Biochemist: The target is an MmpS family transport accessory protein from Streptomyces, possibly just one domain of it, and the binder is a 91-residue minibinder.

Target: MRYEVTGTAESVSIAYSTWQDGDQSTSQVTARSLPWTKEVTAKGFMKGATLGVTLGESGGEVACSVIVDDQPPRRATASGAFATATCSGS

Starting design: DNEEIKILKLIVDGEPVTVIIKIGPGGADLIIIAPEYIMRTHVEGPDPAKELRENLRNDYQFLKQNLKNFPKSDQKILRKNIKYYKAILQQ

Backbone model:
Amino acid sequence: MRYEVTGTAESVSIAYSTWQDGDQSTSQVTARSLPWTKEVTAKGFMKGATLGVTLGESGGEVACSVIVDDQPPRRATASGAFATATCSGS
Amino acid sequence: DNEEIKILKLIVDGEPVTVIIKIGPGGADLIIIAPEYIMRTHVEGPDPAKELRENLRNDYQFLKQNLKNFPKSDQKILRKNIKYYKAILQQ
Repeated sequence: MRYEVTGTAESVSIAYSTWQDGDQSTSQVTARSLPWTKEVTAKGFMKGATLGVTLGESGGEVACSVIVDDQPPRRATASGAFATATCSGS
Repeated sequence: DNEEIKILKLIVDGEPVTVIIKIGPGGADLIIIAPEYIMRTHVEGPDPAKELRENLRNDYQFLKQNLKNFPKSDQKILRKNIKYYKAILQQ
């Protein structure tokens, strides 16, 4: 599966689901350029996949996408300072 | 298709907050007008009203679960956002 964050912002805080030996965990990164993408290997059911992105004080606009195989992507958009967009794989 | 607009005027932690919910053929919008900032969320899907509520629940859970991972300077404002989302979900 693949996570994508697109838009216009100086920096964003991103958290996304990962899997380790069947256990679901959350990884976090600050992205200072968009687009940002991450490919992860999902173990078990992909319905638990979550991608979240939060804008900083300077605001902007972001969109998140979760792409599972050949399925249409799940997408959400947020704009404004400290706004949050979340997408799930289910 | 018609576009539906719902306006909620809330008091959250003593602050006035206006919430505008727009449901239409292009999707759904949630606009939160707080004293210091305006936030917009947009979702699309076959049932935009359902997608918006599910997305709002996800936004709420995401912020609650990850609050401590954000810079401390941001955490105060993000706690307010958590309260806004909770109040809207209770409507």

How does this design sit on the target?

Structural biologist: The structures and binding effects here are all computed, and would take experiments to confirm. The binder's fourth strand pairs with a target strand, R40 and H42 making backbone hydrogen bonds to target S79 and T77. Its first helix lies across the target's sheet, with F62 against target A15, G52, T84 and T86. From its second helix, D74, I77, L78 and N81 gather around target F82. Each edit is made on the best design so far, the incumbent, and compared with it.

Biochemist: The first round is I33K, at a third-strand position with no stable target contact. Would binding suffer?

Structural biologist: No, it is predicted to hold steady. Lysine doesn't engage the target either, and the starting design remains the incumbent.

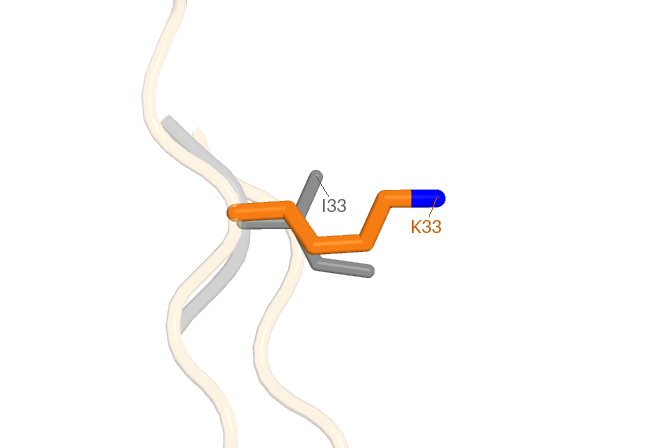
I33K, with the old side chain gray and the new one orange; target residues, blue in close-ups, are too distant to appear. Only one of the repeated predictions is pictured each time, with dashes for its possible hydrogen bonds; the text goes by what most predictions agree on, which may be fewer bonds.

Biochemist: Binder N81, in the second helix, hydrogen bonds to the backbone of target F82. What consequence does N81T have?

Structural biologist: Predicted binding becomes weaker. Threonine loses that bond, although binder L63 gains contact with target T84. The shorter side chain probably cannot reach where the amide does, so N81 stays.

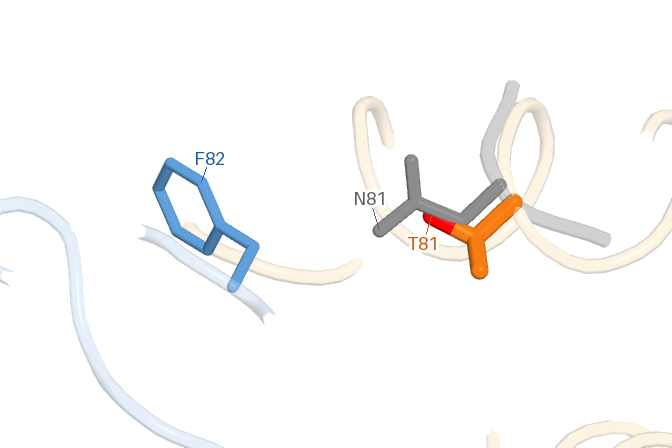
N81T beside target F82.

Biochemist: Binder L63, in the first helix, only grazes target T54 and T84. Does L63Y improve or worsen binding?

Structural biologist: It worsens it in the model. Tyrosine rests on target G52 and T84 and hydrogen bonds to T54 and the V53 backbone. Binder F62, N66 and F70 gain contacts too, but F62 leaves target T84 and T86, and binder N69 loses its backbone bond to target Q28. The bulky ring may be displacing a well-seated neighbour. The edit is dropped.

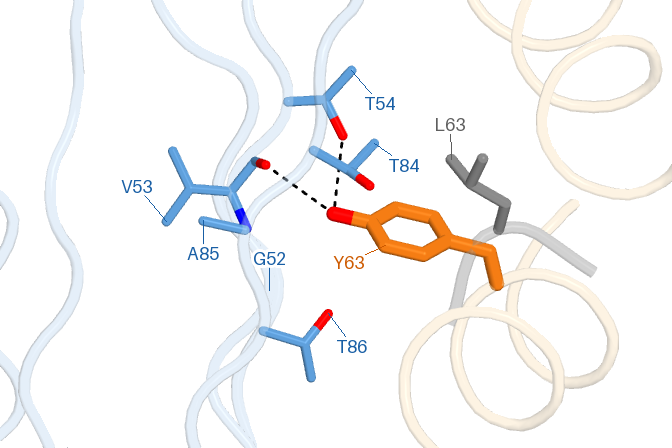
L63Y among target G52, V53, T54, T84 and T86.

Biochemist: E44D shortens a binder loop residue that has no lasting target contact. Would binding suffer?

Structural biologist: No, it is expected to stay level. Aspartate also finds no partner, and binder N69's backbone bond to target Q28 disappears at no apparent cost. The incumbent stands.

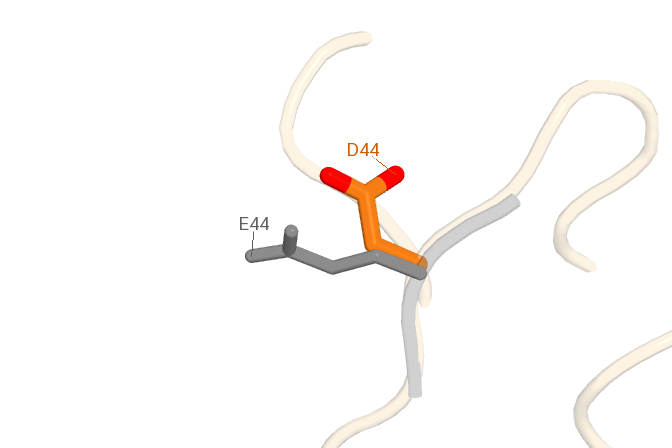
E44D, with no target residue near enough to draw.

Biochemist: Binder Y37, on the fourth strand, brushes target A81. What does Y37F do?

Structural biologist: Computed binding is unchanged. Phenylalanine makes the same faint contact, suggesting that the hydroxyl contributes little. The edit is not kept.

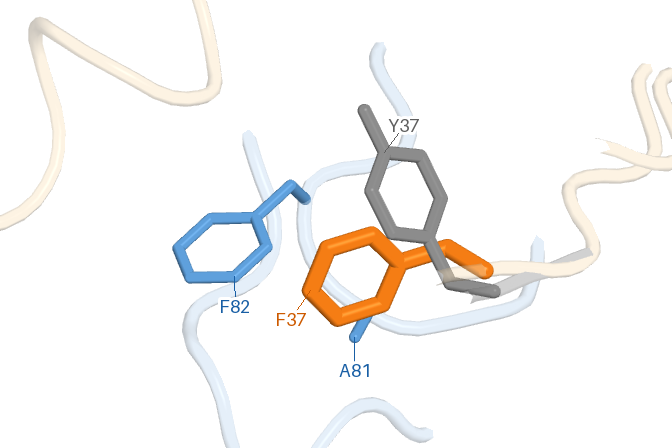
Y37F near target A81 and F82.

Biochemist: F70, in a binder loop, lies against target S13 and T54. Does F70S help or hurt?

Structural biologist: Neither; the prediction looks neutral. Serine gives up both contacts, so this packing seems to add little. The incumbent keeps F70.

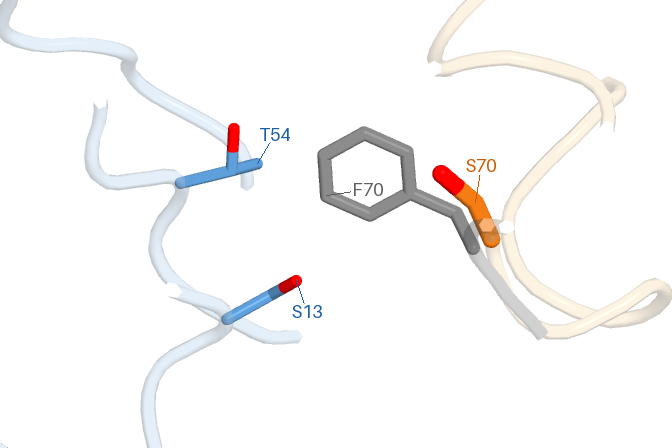
F70S with target S13 and T54.

Biochemist: Binder N69, in the first helix, touches target Q28 and hydrogen bonds to it through both backbone and side chain. Would binding suffer with N69M?

Structural biologist: No, modelled binding holds. Methionine trades those bonds for packing against target A15 and Q28, so they may be dispensable or offset by the new contact. N69 stays.

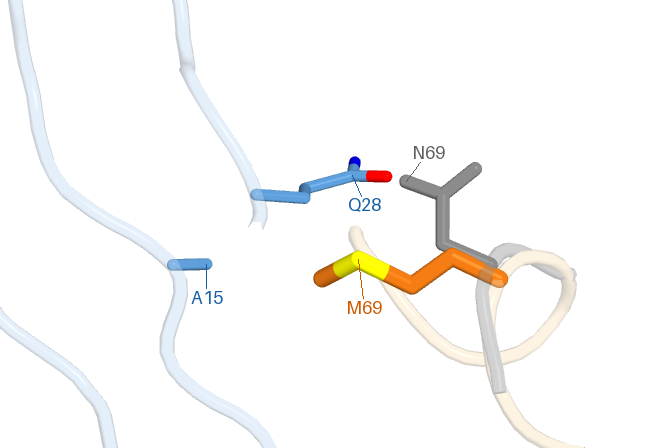
N69M with target A15 and Q28.

Biochemist: Binder Y85, in the second helix, just reaches target T84. What follows from Y85W?

Structural biologist: No real change is predicted. The larger ring makes no stable contact, which suggests a peripheral position, and the incumbent stands.

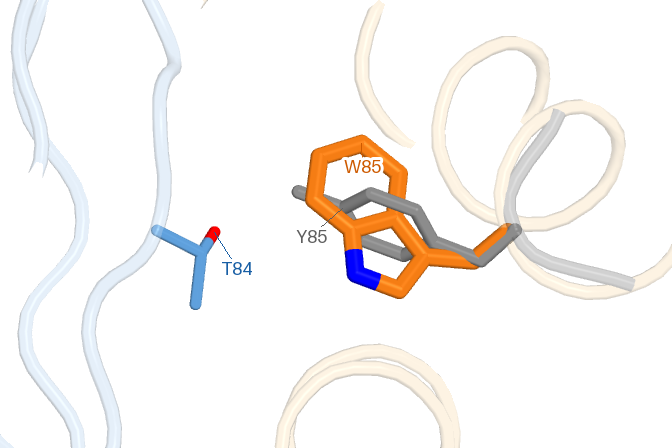
Y85W near target T84.

Biochemist: Binder F62 covers target A15, G52, T84 and T86. Can you tell me whether F62D improves or worsens binding?

Structural biologist: It worsens predicted binding. Aspartate keeps only target T86, and binder N69's backbone bond is lost too. Alanine and glycine leave room on a sheet for a broad ring, whereas a short carboxylate probably fills that space poorly and is costly to take out of water. F62 stays.

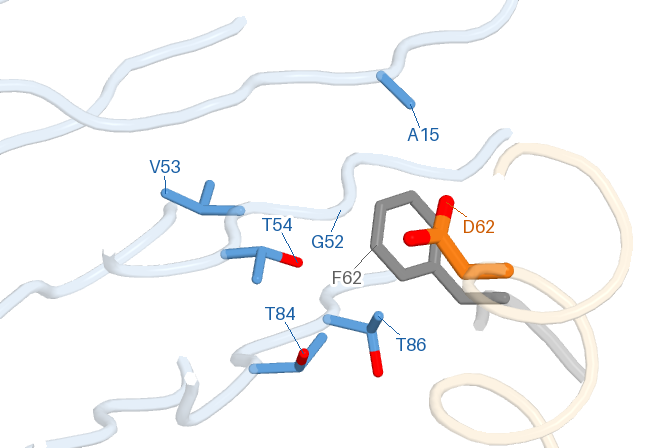
F62D over target A15, G52, T84 and T86.

Biochemist: Binder D59, also in the first helix, hydrogen bonds to the backbone and side chain of target T86. If D59T were made, would binding suffer?

Structural biologist: No, it is actually predicted to improve. Threonine gives up the backbone bond, keeps the side-chain one, and packs against target T84 and T86. Binder L63 also settles onto target T84, while binder N69's backbone bond goes. A residue with both a hydroxyl and a methyl plausibly suits these target threonines, which offer the same mix. D59T enters the incumbent.

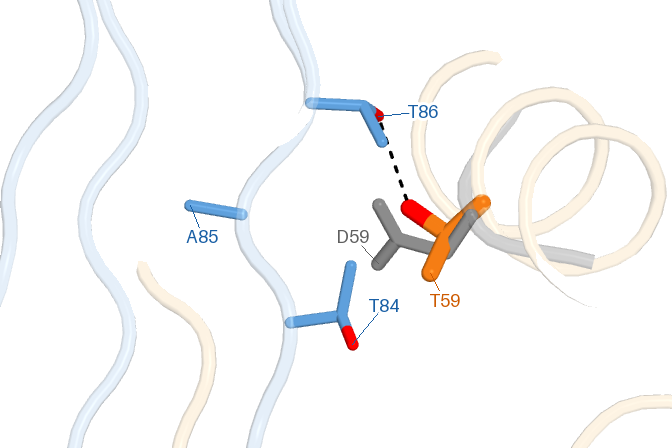
D59T beside target T84, A85 and T86.

Biochemist: Binder M39, on the fourth strand, rests on target A83. What consequence does M39I have?

Structural biologist: None of note in the model. Isoleucine covers the same alanine, so either hydrophobic side chain seems adequate. M39 stays.

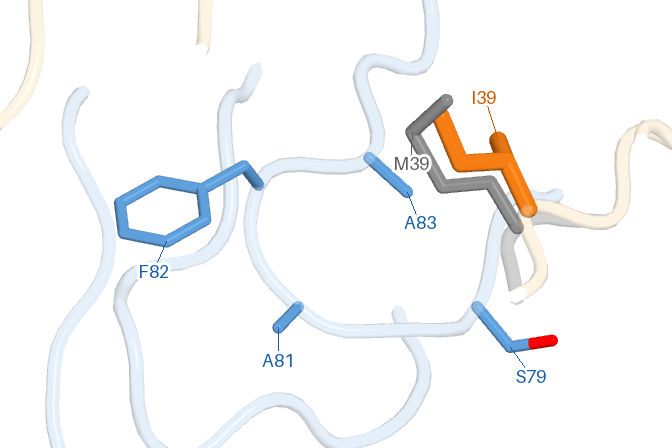
M39I with target S79, A81, F82 and A83.

Biochemist: N2 sits in a loop at the binder's amino terminus, without a stable target contact. Is N2H better or worse?

Structural biologist: Neither, by the prediction, probably because histidine stays off the target as well. It is not carried forward.

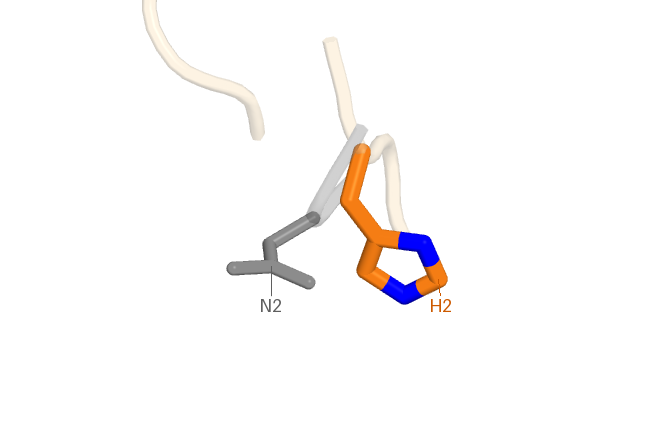
N2H, with no target residue in range.

Biochemist: Binder A34, on the third strand, also lacks a target partner. Would A34P harm binding?

Structural biologist: No, computed binding holds steady. Proline makes no lasting contact either. It can disrupt strands but appears tolerated here, and the incumbent is unchanged.

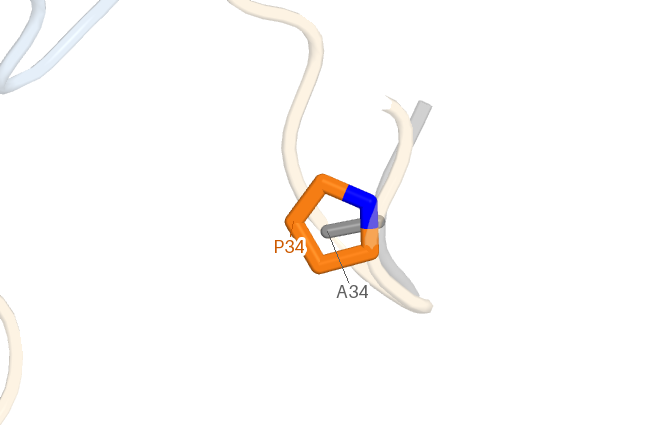
A34P, with no target residue close enough to show.

Biochemist: Binder L63 now leans on target T84. What effect does L63Q have?

Structural biologist: Predicted binding is about the same. Glutamine hydrogen bonds to that threonine instead. Taken with the tyrosine result, this suggests that size matters more here than polarity. L63 stays.

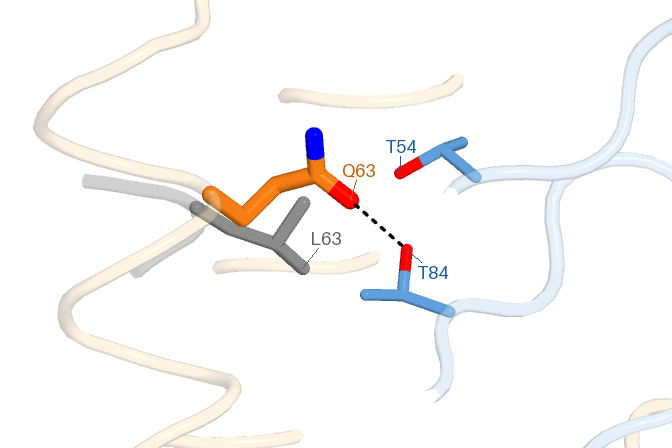
L63Q with target T54 and T84.

Biochemist: Binder R40 pairs backbone to backbone with target S79. Does R40T improve or worsen binding?

Structural biologist: Neither; it is modelled as neutral. Threonine preserves the pairing and adds a side-chain hydrogen bond to that serine. The backbone probably does the main work, and R40 stays.

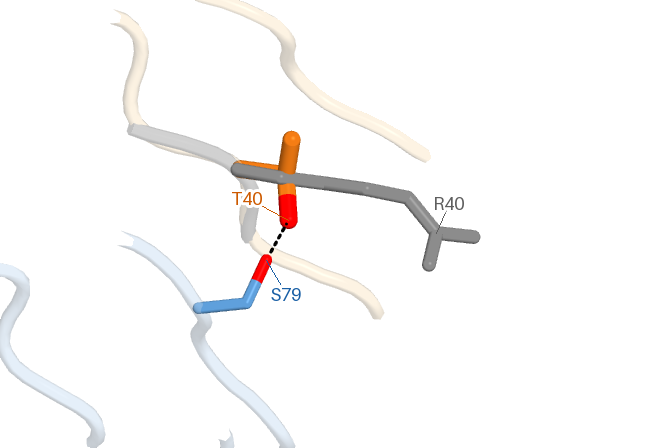
R40T opposite target S79.

Biochemist: Binder D74, in the second helix, touches target F82. Would binding suffer with D74F?

Structural biologist: No, it is expected to hold. Phenylalanine reaches target T54 and G56 as well as F82, binder L78 meets target T54, and binder N69 regains its backbone bond. The contacts don't explain why this brings no gain. The incumbent stands.

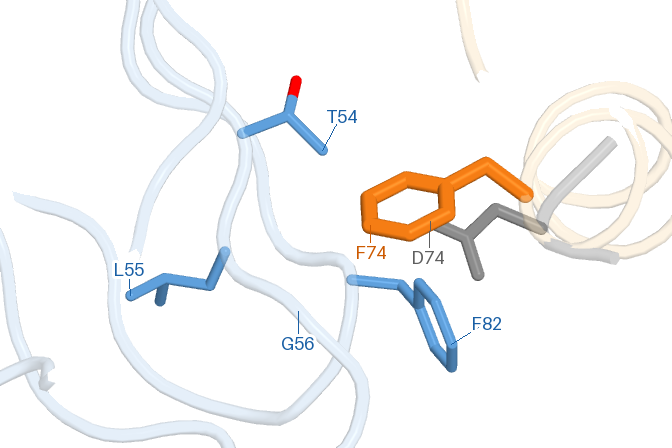
D74F among target T54, L55, G56 and F82.

Biochemist: Binder Y37 still only skims target A81. What consequence does Y37R have?

Structural biologist: Predicted binding becomes stronger. Arginine also only skims that alanine, so the contacts don't account for it. Since phenylalanine was neutral here, the added positive charge might matter, but that is conjecture. Y37R joins the incumbent.

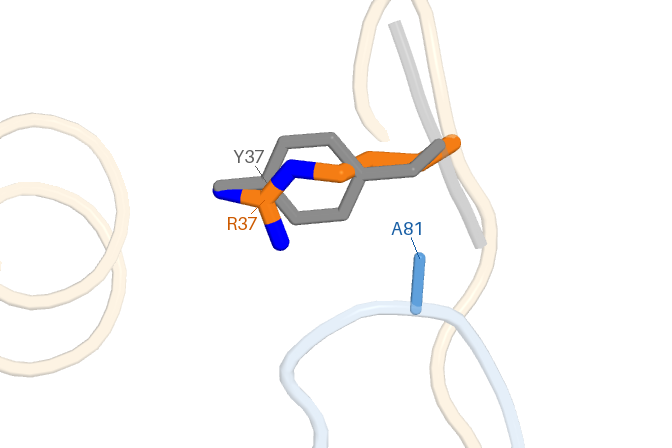
Y37R near target A81.

Biochemist: Which design is best overall?

Structural biologist: The one carrying D59T and Y37R, which is predicted to bind far better than the starting design.

Final design: DNEEIKILKLIVDGEPVTVIIKIGPGGADLIIIAPERIMRTHVEGPDPAKELRENLRNTYQFLKQNLKNFPKSDQKILRKNIKYYKAILQQ

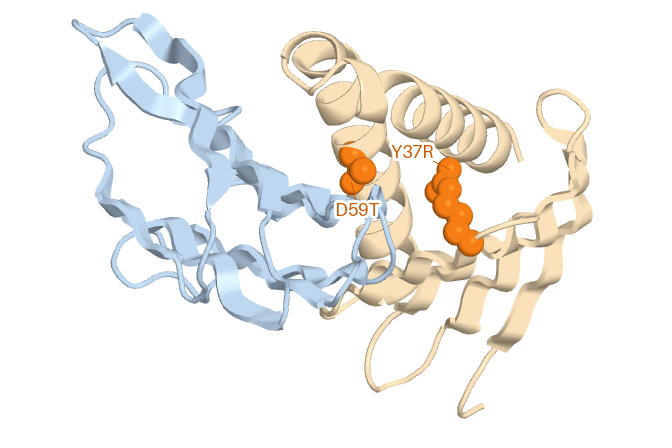
The final complex, with the target pale blue, the binder pale orange, and the side chains of binder R37 and T59 as orange spheres.

Biochemist: So what does this target want from a binder?

Structural biologist: The predictions favor a large hydrophobic ring at binder position 62, over target A15, G52, T84 and T86, and a threonine at binder 59 that both packs and hydrogen bonds there. They favor asparagine at binder 81, reaching the backbone of target F82, and arginine at binder 37, for unclear reasons. Strand pairing through binder 40 and 42 persists throughout, as do a hydrophobic side chain at binder 39 against target A83 and binder N55's bond to the backbone of target T86.

They argue against aspartate at binder 62, a bulky ring beside it at 63, and shortening 81 to threonine. Binder positions 69, 70 and 74 tolerate the edits tried, and extra contacts alone do not ensure stronger predicted binding.